The target was the MazG nucleotide pyrophosphohydrolase from the Pseudomonas syringae group, possibly just one domain of it. The site was a mostly helical surface where a hydrophobic patch lay among charged side chains, and the binder was a nanobody, numbered here sequentially along its chain. All structures and binding effects came from computation, and none was measured.

Target sequence: MHCNIQILDSEENPWFIGKRDWPAEMVLKLAAERLPKAQELGLNKMQDAIPAFGSALAEVAKNNGSQDDIDKAVFELLMITCVIEQCMGIEADVLTHRDFNFVIYDTGAVRYDRVEAHHA

Starting nanobody: QVQLVESGGGLVQAGGSLRLSCAASGSISRFSTLGWYRQAPGKQRELVAVIISGRRIKYADSVEGRSTISSDNAKNTVYLQLSSLKPEDTAVYYCNADKFLLGLPGEPGSYWGQGTQVTVSS

Predicted complex (target, then binder):
Amino acid sequence: MHCNIQILDSEENPWFIGKRDWPAEMVLKLAAERLPKAQELGLNKMQDAIPAFGSALAEVAKNNGSQDDIDKAVFELLMITCVIEQCMGIEADVLTHRDFNFVIYDTGAVRYDRVEAHHA
Amino acid sequence: QVQLVESGGGLVQAGGSLRLSCAASGSISRFSTLGWYRQAPGKQRELVAVIISGRRIKYADSVEGRSTISSDNAKNTVYLQLSSLKPEDTAVYYCNADKFLLGLPGEPGSYWGQGTQVTVSS
């Protein structure tokens, strides 16, 4: 599962650009295990979850976080996105063939696009 | 390892109020969630209130409008104010702090206190 990330400044210029790739089966397994927790916290909706994870990633990257800390923050953003899509009833087999592009704005807003994987 | 210690539980009359405190042995500002759960006899543990990423607050429907969760980062303490207490609020109340936003009990980075008993008499 391929993941592209951009974090923008107040003028919408990227100051962080990253790529990550994780086994789709691992991401989806961990996401499924956390679905009940997401529902309990009300994080099963995009508007409730994505700004929290985007802000956490932006803060880690801004504070010269280690690559491991940045990797964990990106992984959590990806995992919550998969949890939300599973809560919406999207099948795991469909998600296995997805890549994601994330854009994190200086306002704390986050936008993402679902991209079908062309690397299979 | 972070330790969480709850206090402020006890016996209270219906309609009364109580303030629970949770003292952490380390900085609470690094946790993704800070929350209170409760477990009544013979029931599953349930969420009462949670602070998410230091900003968003979620309350269980059963305590909405009669509870307030807050934190004091300088004192490394999380609070739960309960008012208009009912016999149904009788439970052991647990403090929870999770490093990861979707942390599960028993996983690294998920910390729980020993609990404090709240008993509401009619």

Each mutant was built from the best design so far, the parent, and compared with it.

The first mutant combined R56->Y in CDR2 with L102->F and G103->S in CDR3. R56 had formed a salt bridge with target D48. L102 had packed against target R34, K37 and A38, with a backbone hydrogen bond to R34, and the G103 backbone had bonded to K37. The prediction placed this mutant far below the parent. It had no reliable pose, and the three simultaneous changes left the cause open.

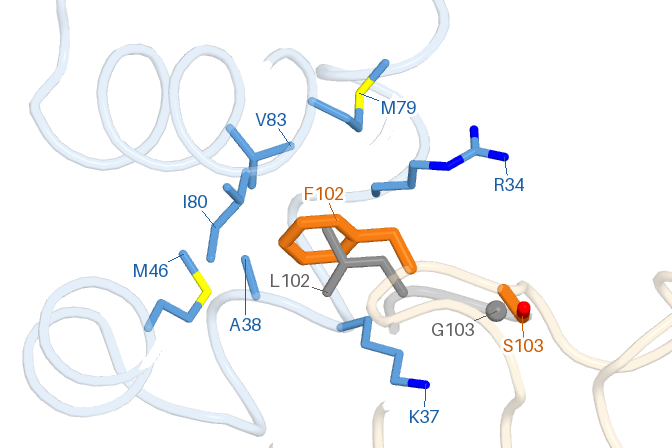
L102->F and G103->S near target R34, K37, A38 and M79, with old side chains gray, new ones orange and target residues blue. These views use one predicted model apiece and draw its polar contacts as dashes; the text follows the consensus of the predictions, so the two can differ.

L102->Y changed only the leucine that lay against target R34, K37 and A38. The modelled effect on binding was strongly unfavorable. No dependable pose emerged, perhaps because a rigid aromatic ring could not fit where the leucine had.

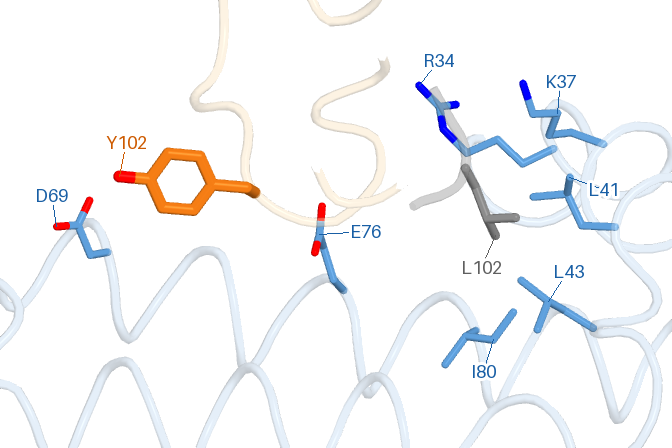
L102->Y laid onto the parent's pose, with target R34, K37, L43 and E76.

G103->D put an acid in place of the CDR3 glycine whose backbone bonded to target K37. This gave a large loss of predicted affinity. The model found no convincing placement. In this parent, the loop may have been unable to accommodate an added negative charge near target E76.

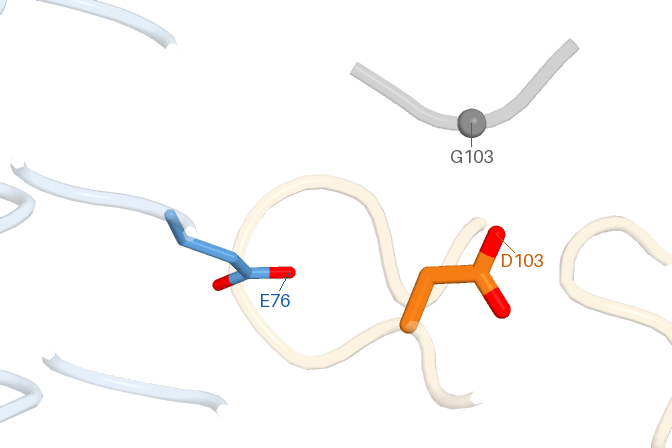
G103->D overlaid on the parent's pose, beside target E76.

E107->R reversed a CDR3 charge that had paired with target R34 while sitting close to the like-charged target E33. With arginine installed, the nanobody was expected to be a far weaker binder. Its pose was uncertain, but trading attraction to R34 for repulsion plausibly outweighed any benefit near E33.

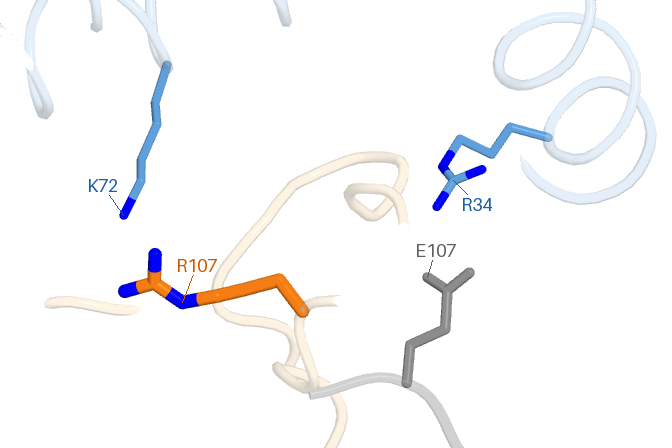
E107->R superimposed on the parent's pose, with target R34 and K72.

L101->G removed a CDR3 side chain that had rested on target L43 and F53. The calculation put it well beneath the parent. No trustworthy pose remained. Glycine probably left the hydrophobic patch uncovered and loosened the loop as well.

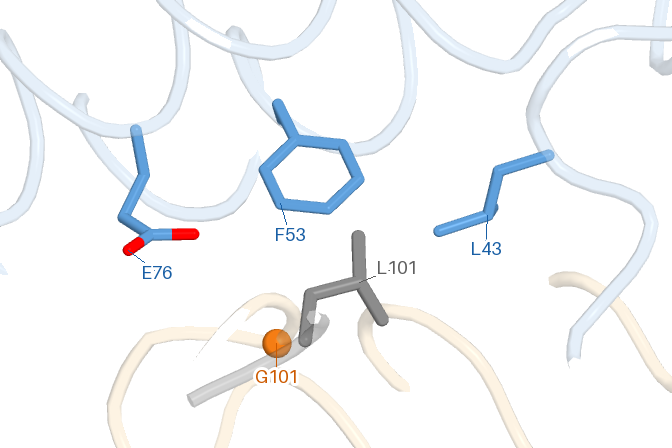
L101->G with target L43, F53 and E76.

Another mutant combined R56->P, D98->N and G103->A. The old residues had supplied, respectively, a salt bridge to target D48, a salt bridge to target K37 and a backbone hydrogen bond to K37. The computed effect was favorable, and this mutant became the parent.

P56 had no consistent contact with the target, N98 only grazed K37, and A103 only grazed K37 and E76. However, the nanobody's R55 took over the D48 salt bridge and also packed on target A52. The gain may have come from the loops settling differently, though no single mutation could be credited.

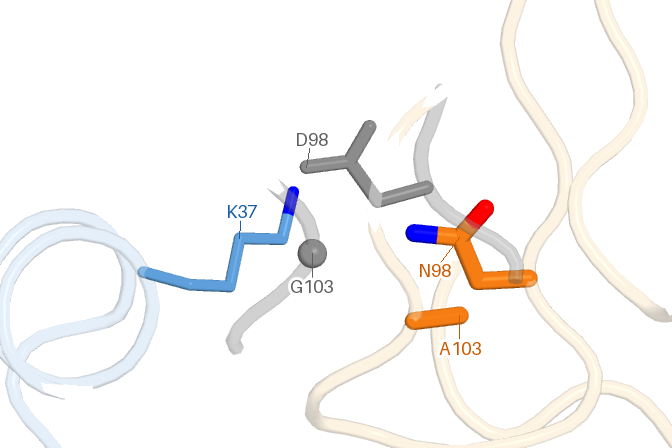
G103->A and D98->N around target K37.

L101->F enlarged a residue that, in this parent, packed on target L43, A52 and F53 and made a backbone hydrogen bond to target E76. Predicted affinity rose, and the mutation was carried forward. Phenylalanine kept all those contacts and reached target A56, while the nanobody's R55 gained packing on L43. The ring likely filled the hydrophobic patch more completely.

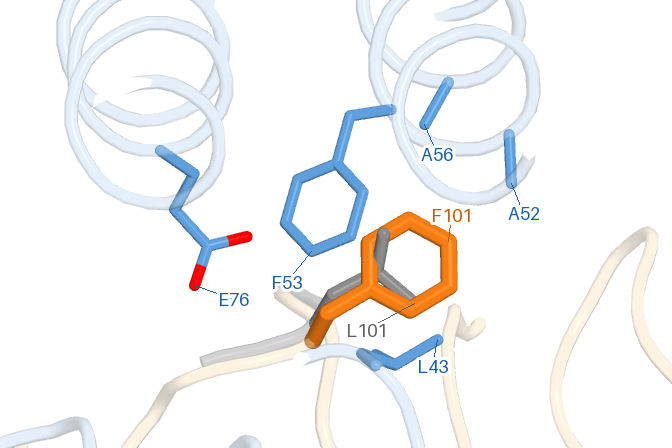
L101->F among target L43, A52, F53, A56 and E76.

K58->Y replaced a CDR2 lysine lying against target E40 and L41. With tyrosine there, the model anticipated a much poorer binder. It offered no credible pose. Lysine may have suited this spot because its flexible carbon chain could cover the leucine while its positive tip stayed near the glutamate.

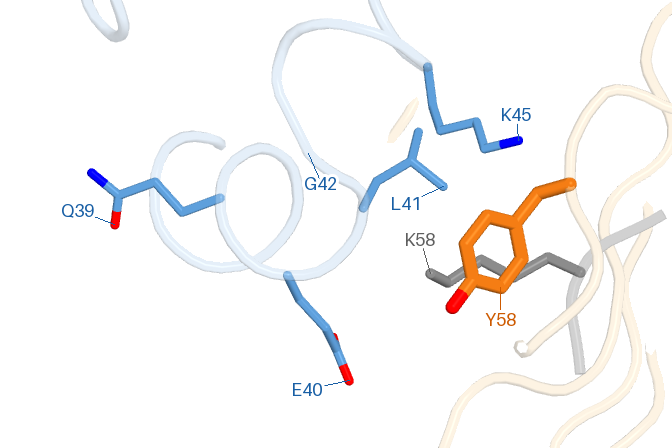
K58->Y beside target Q39, E40, L41, G42 and K45.

F100->I changed a CDR3 ring that spanned target D69, K72, A73 and E76. The prediction ranked it below the parent. Isoleucine merely brushed E76, and the pose shifted. The nanobody's F101 and L102 picked up packing, but its framework Y37 lost hydrogen bonds to target K37 and E40. A short, branched side chain apparently could not cover that stretch of helix.

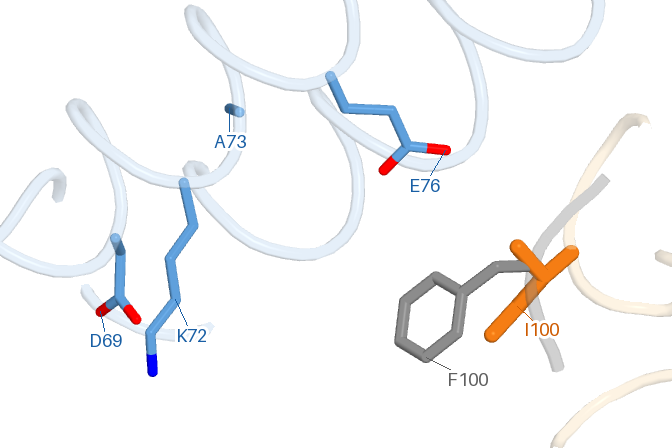
F100->I against target D69, K72, A73 and E76.

F100->H tried a smaller, polar ring against the same target residues. Its modelled effect was unfavorable. Histidine retained packing on K72 and E76 but not D69 or A73. The nanobody also lost the salt bridge from K99 to target D69 and the contact from F101 to target A56. Ring shape alone did not seem sufficient.

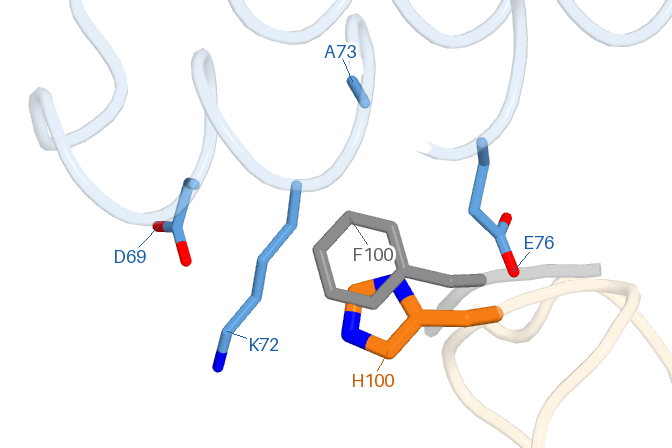
F100->H with target D69, K72, A73 and E76.

F100->L kept that position hydrophobic but gave up the ring. The result was a drop in predicted affinity. Leucine likewise reached only target K72 and E76. The K99 salt bridge disappeared, as did packing between the nanobody's R30 and target N63. This suggested that the breadth of phenylalanine mattered along with its hydrophobicity.

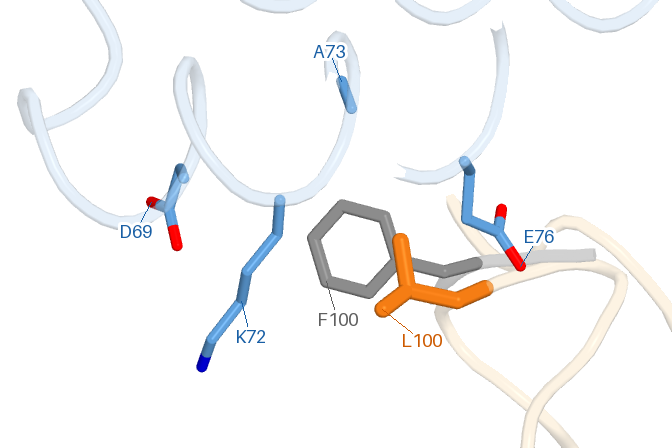
F100->L facing target D69, K72, A73 and E76.

F101->W enlarged the ring sitting on target L43, A52, F53 and A56, at the position whose backbone bonded to target E76. With tryptophan in place, the nanobody was predicted to bind far less well. The indole reached target A49, but the A56 contact and the backbone bond were gone. The nanobody's R30, R55 and K99 lost contacts too. Tryptophan was probably too bulky to seat without disturbing its neighbours.

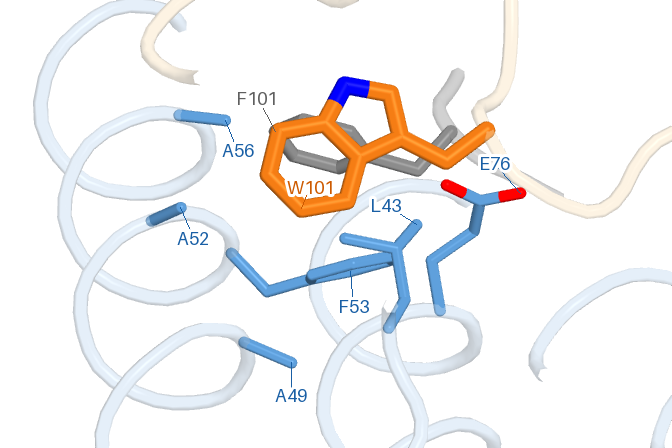
F101->W among target L43, A49, A52, F53, A56 and E76.

F100->R introduced a positive charge where the ring had lain across target D69, K72, A73 and E76. The model put it far behind the parent. Arginine formed a salt bridge with E76, but the ring's packing vanished and the pose moved. The nanobody's R55 left target L43 and A52 and came close to the like-charged target K45. One ion pair evidently could not replace a broad packing surface.

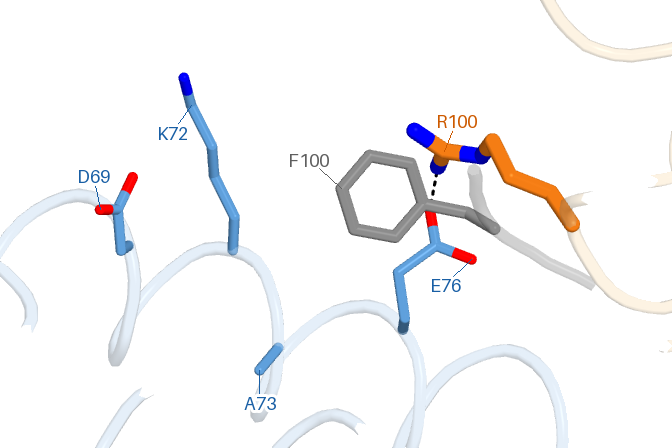
F100->R with target D69, K72, A73 and E76.

A103->D added an acid where alanine had made only glancing contact with target K37 and E76. The computed effect was favorable, and the mutant became the parent. Aspartate formed a salt bridge with target K72, despite lying near the like-charged E76. The nanobody's T33 also gained packing on target L41, and K58 bonded to the backbone of target E40.

The same residue had fared very badly in the starting design, so context mattered. The intervening mutations at 56, 98 and 101 may have positioned it to reach K72, or D98->N may have eased crowding of negative charge in the loop.

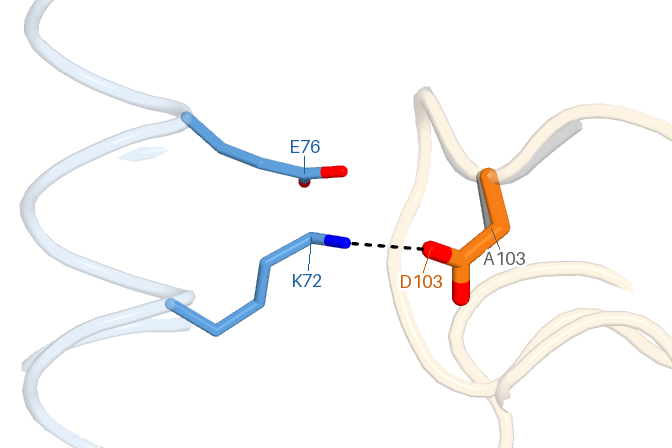
A103->D beside target K72 and E76.

L102->I altered the branching of a residue that now packed on target R34, A38, F53, E76 and M79, with backbone hydrogen bonds to R34 and E76. Predicted affinity fell sharply. Isoleucine touched target R34, L43, M79, I80, V83 and I84, but both backbone bonds were lost. So was packing from the nanobody's K58 to target E40 and from L104 to target K37. Branching next to the backbone may have forced the loop into a less suitable position.

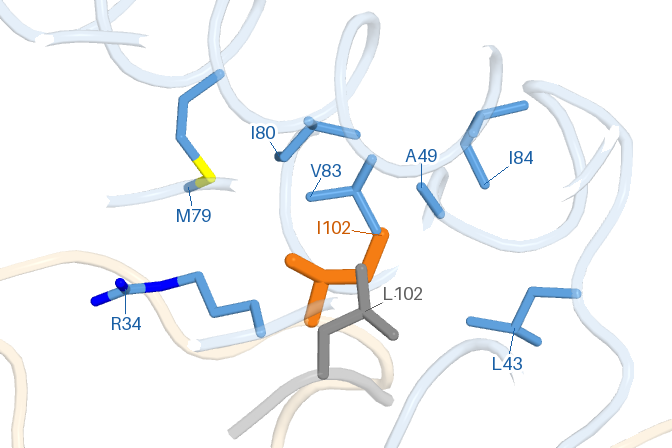
L102->I, with the parent laid onto the new pose, near target R34, L43, M79, I80, V83 and I84.

The best design overall carried R56->P, D98->N, L101->F and G103->D, the last by way of alanine. It had a confidently modelled interface and was predicted to bind far better than the starting nanobody.

Final nanobody: QVQLVESGGGLVQAGGSLRLSCAASGSISRFSTLGWYRQAPGKQRELVAVIISGRPIKYADSVEGRSTISSDNAKNTVYLQLSSLKPEDTAVYYCNANKFFLDLPGEPGSYWGQGTQVTVSS

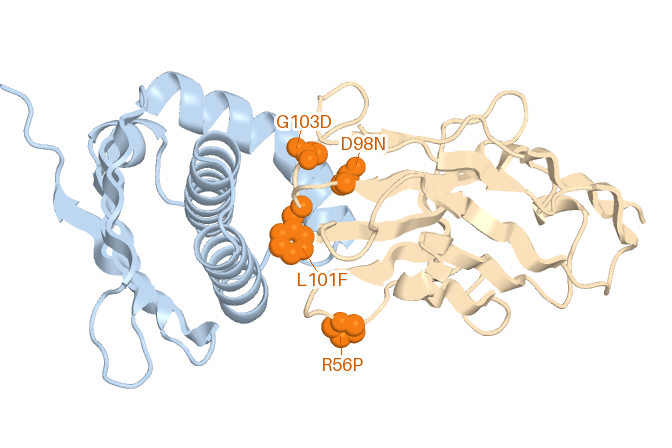
The whole final complex, with the target pale blue, the nanobody pale orange and side chains that differ from the start as orange spheres.

For this target, the predictions favored three closely fitted hydrophobic residues in the binder's CDR3. Phenylalanine at 100 lay across target D69, K72, A73 and E76. Phenylalanine at 101 covered target L41, L43, A52 and F53. Leucine at 102 packed on target A38, F53 and M79, with backbone bonds to R34 and E76.

Around that core, the favored design matched the target's charges: binder R55 with D48, K58 near E40, K99 with D69, E107 with R34 and, in the later background, D103 with K72. Binder T33, V50 and I52 covered target L41, while framework Y37 and L47 met target E40.

The predictions argued against smaller or charged replacements at binder position 100, glycine or tryptophan at 101, tyrosine or isoleucine at 102, tyrosine at 58, and charge reversal at 107. They supported an acid at 103 only after other changes to the loops.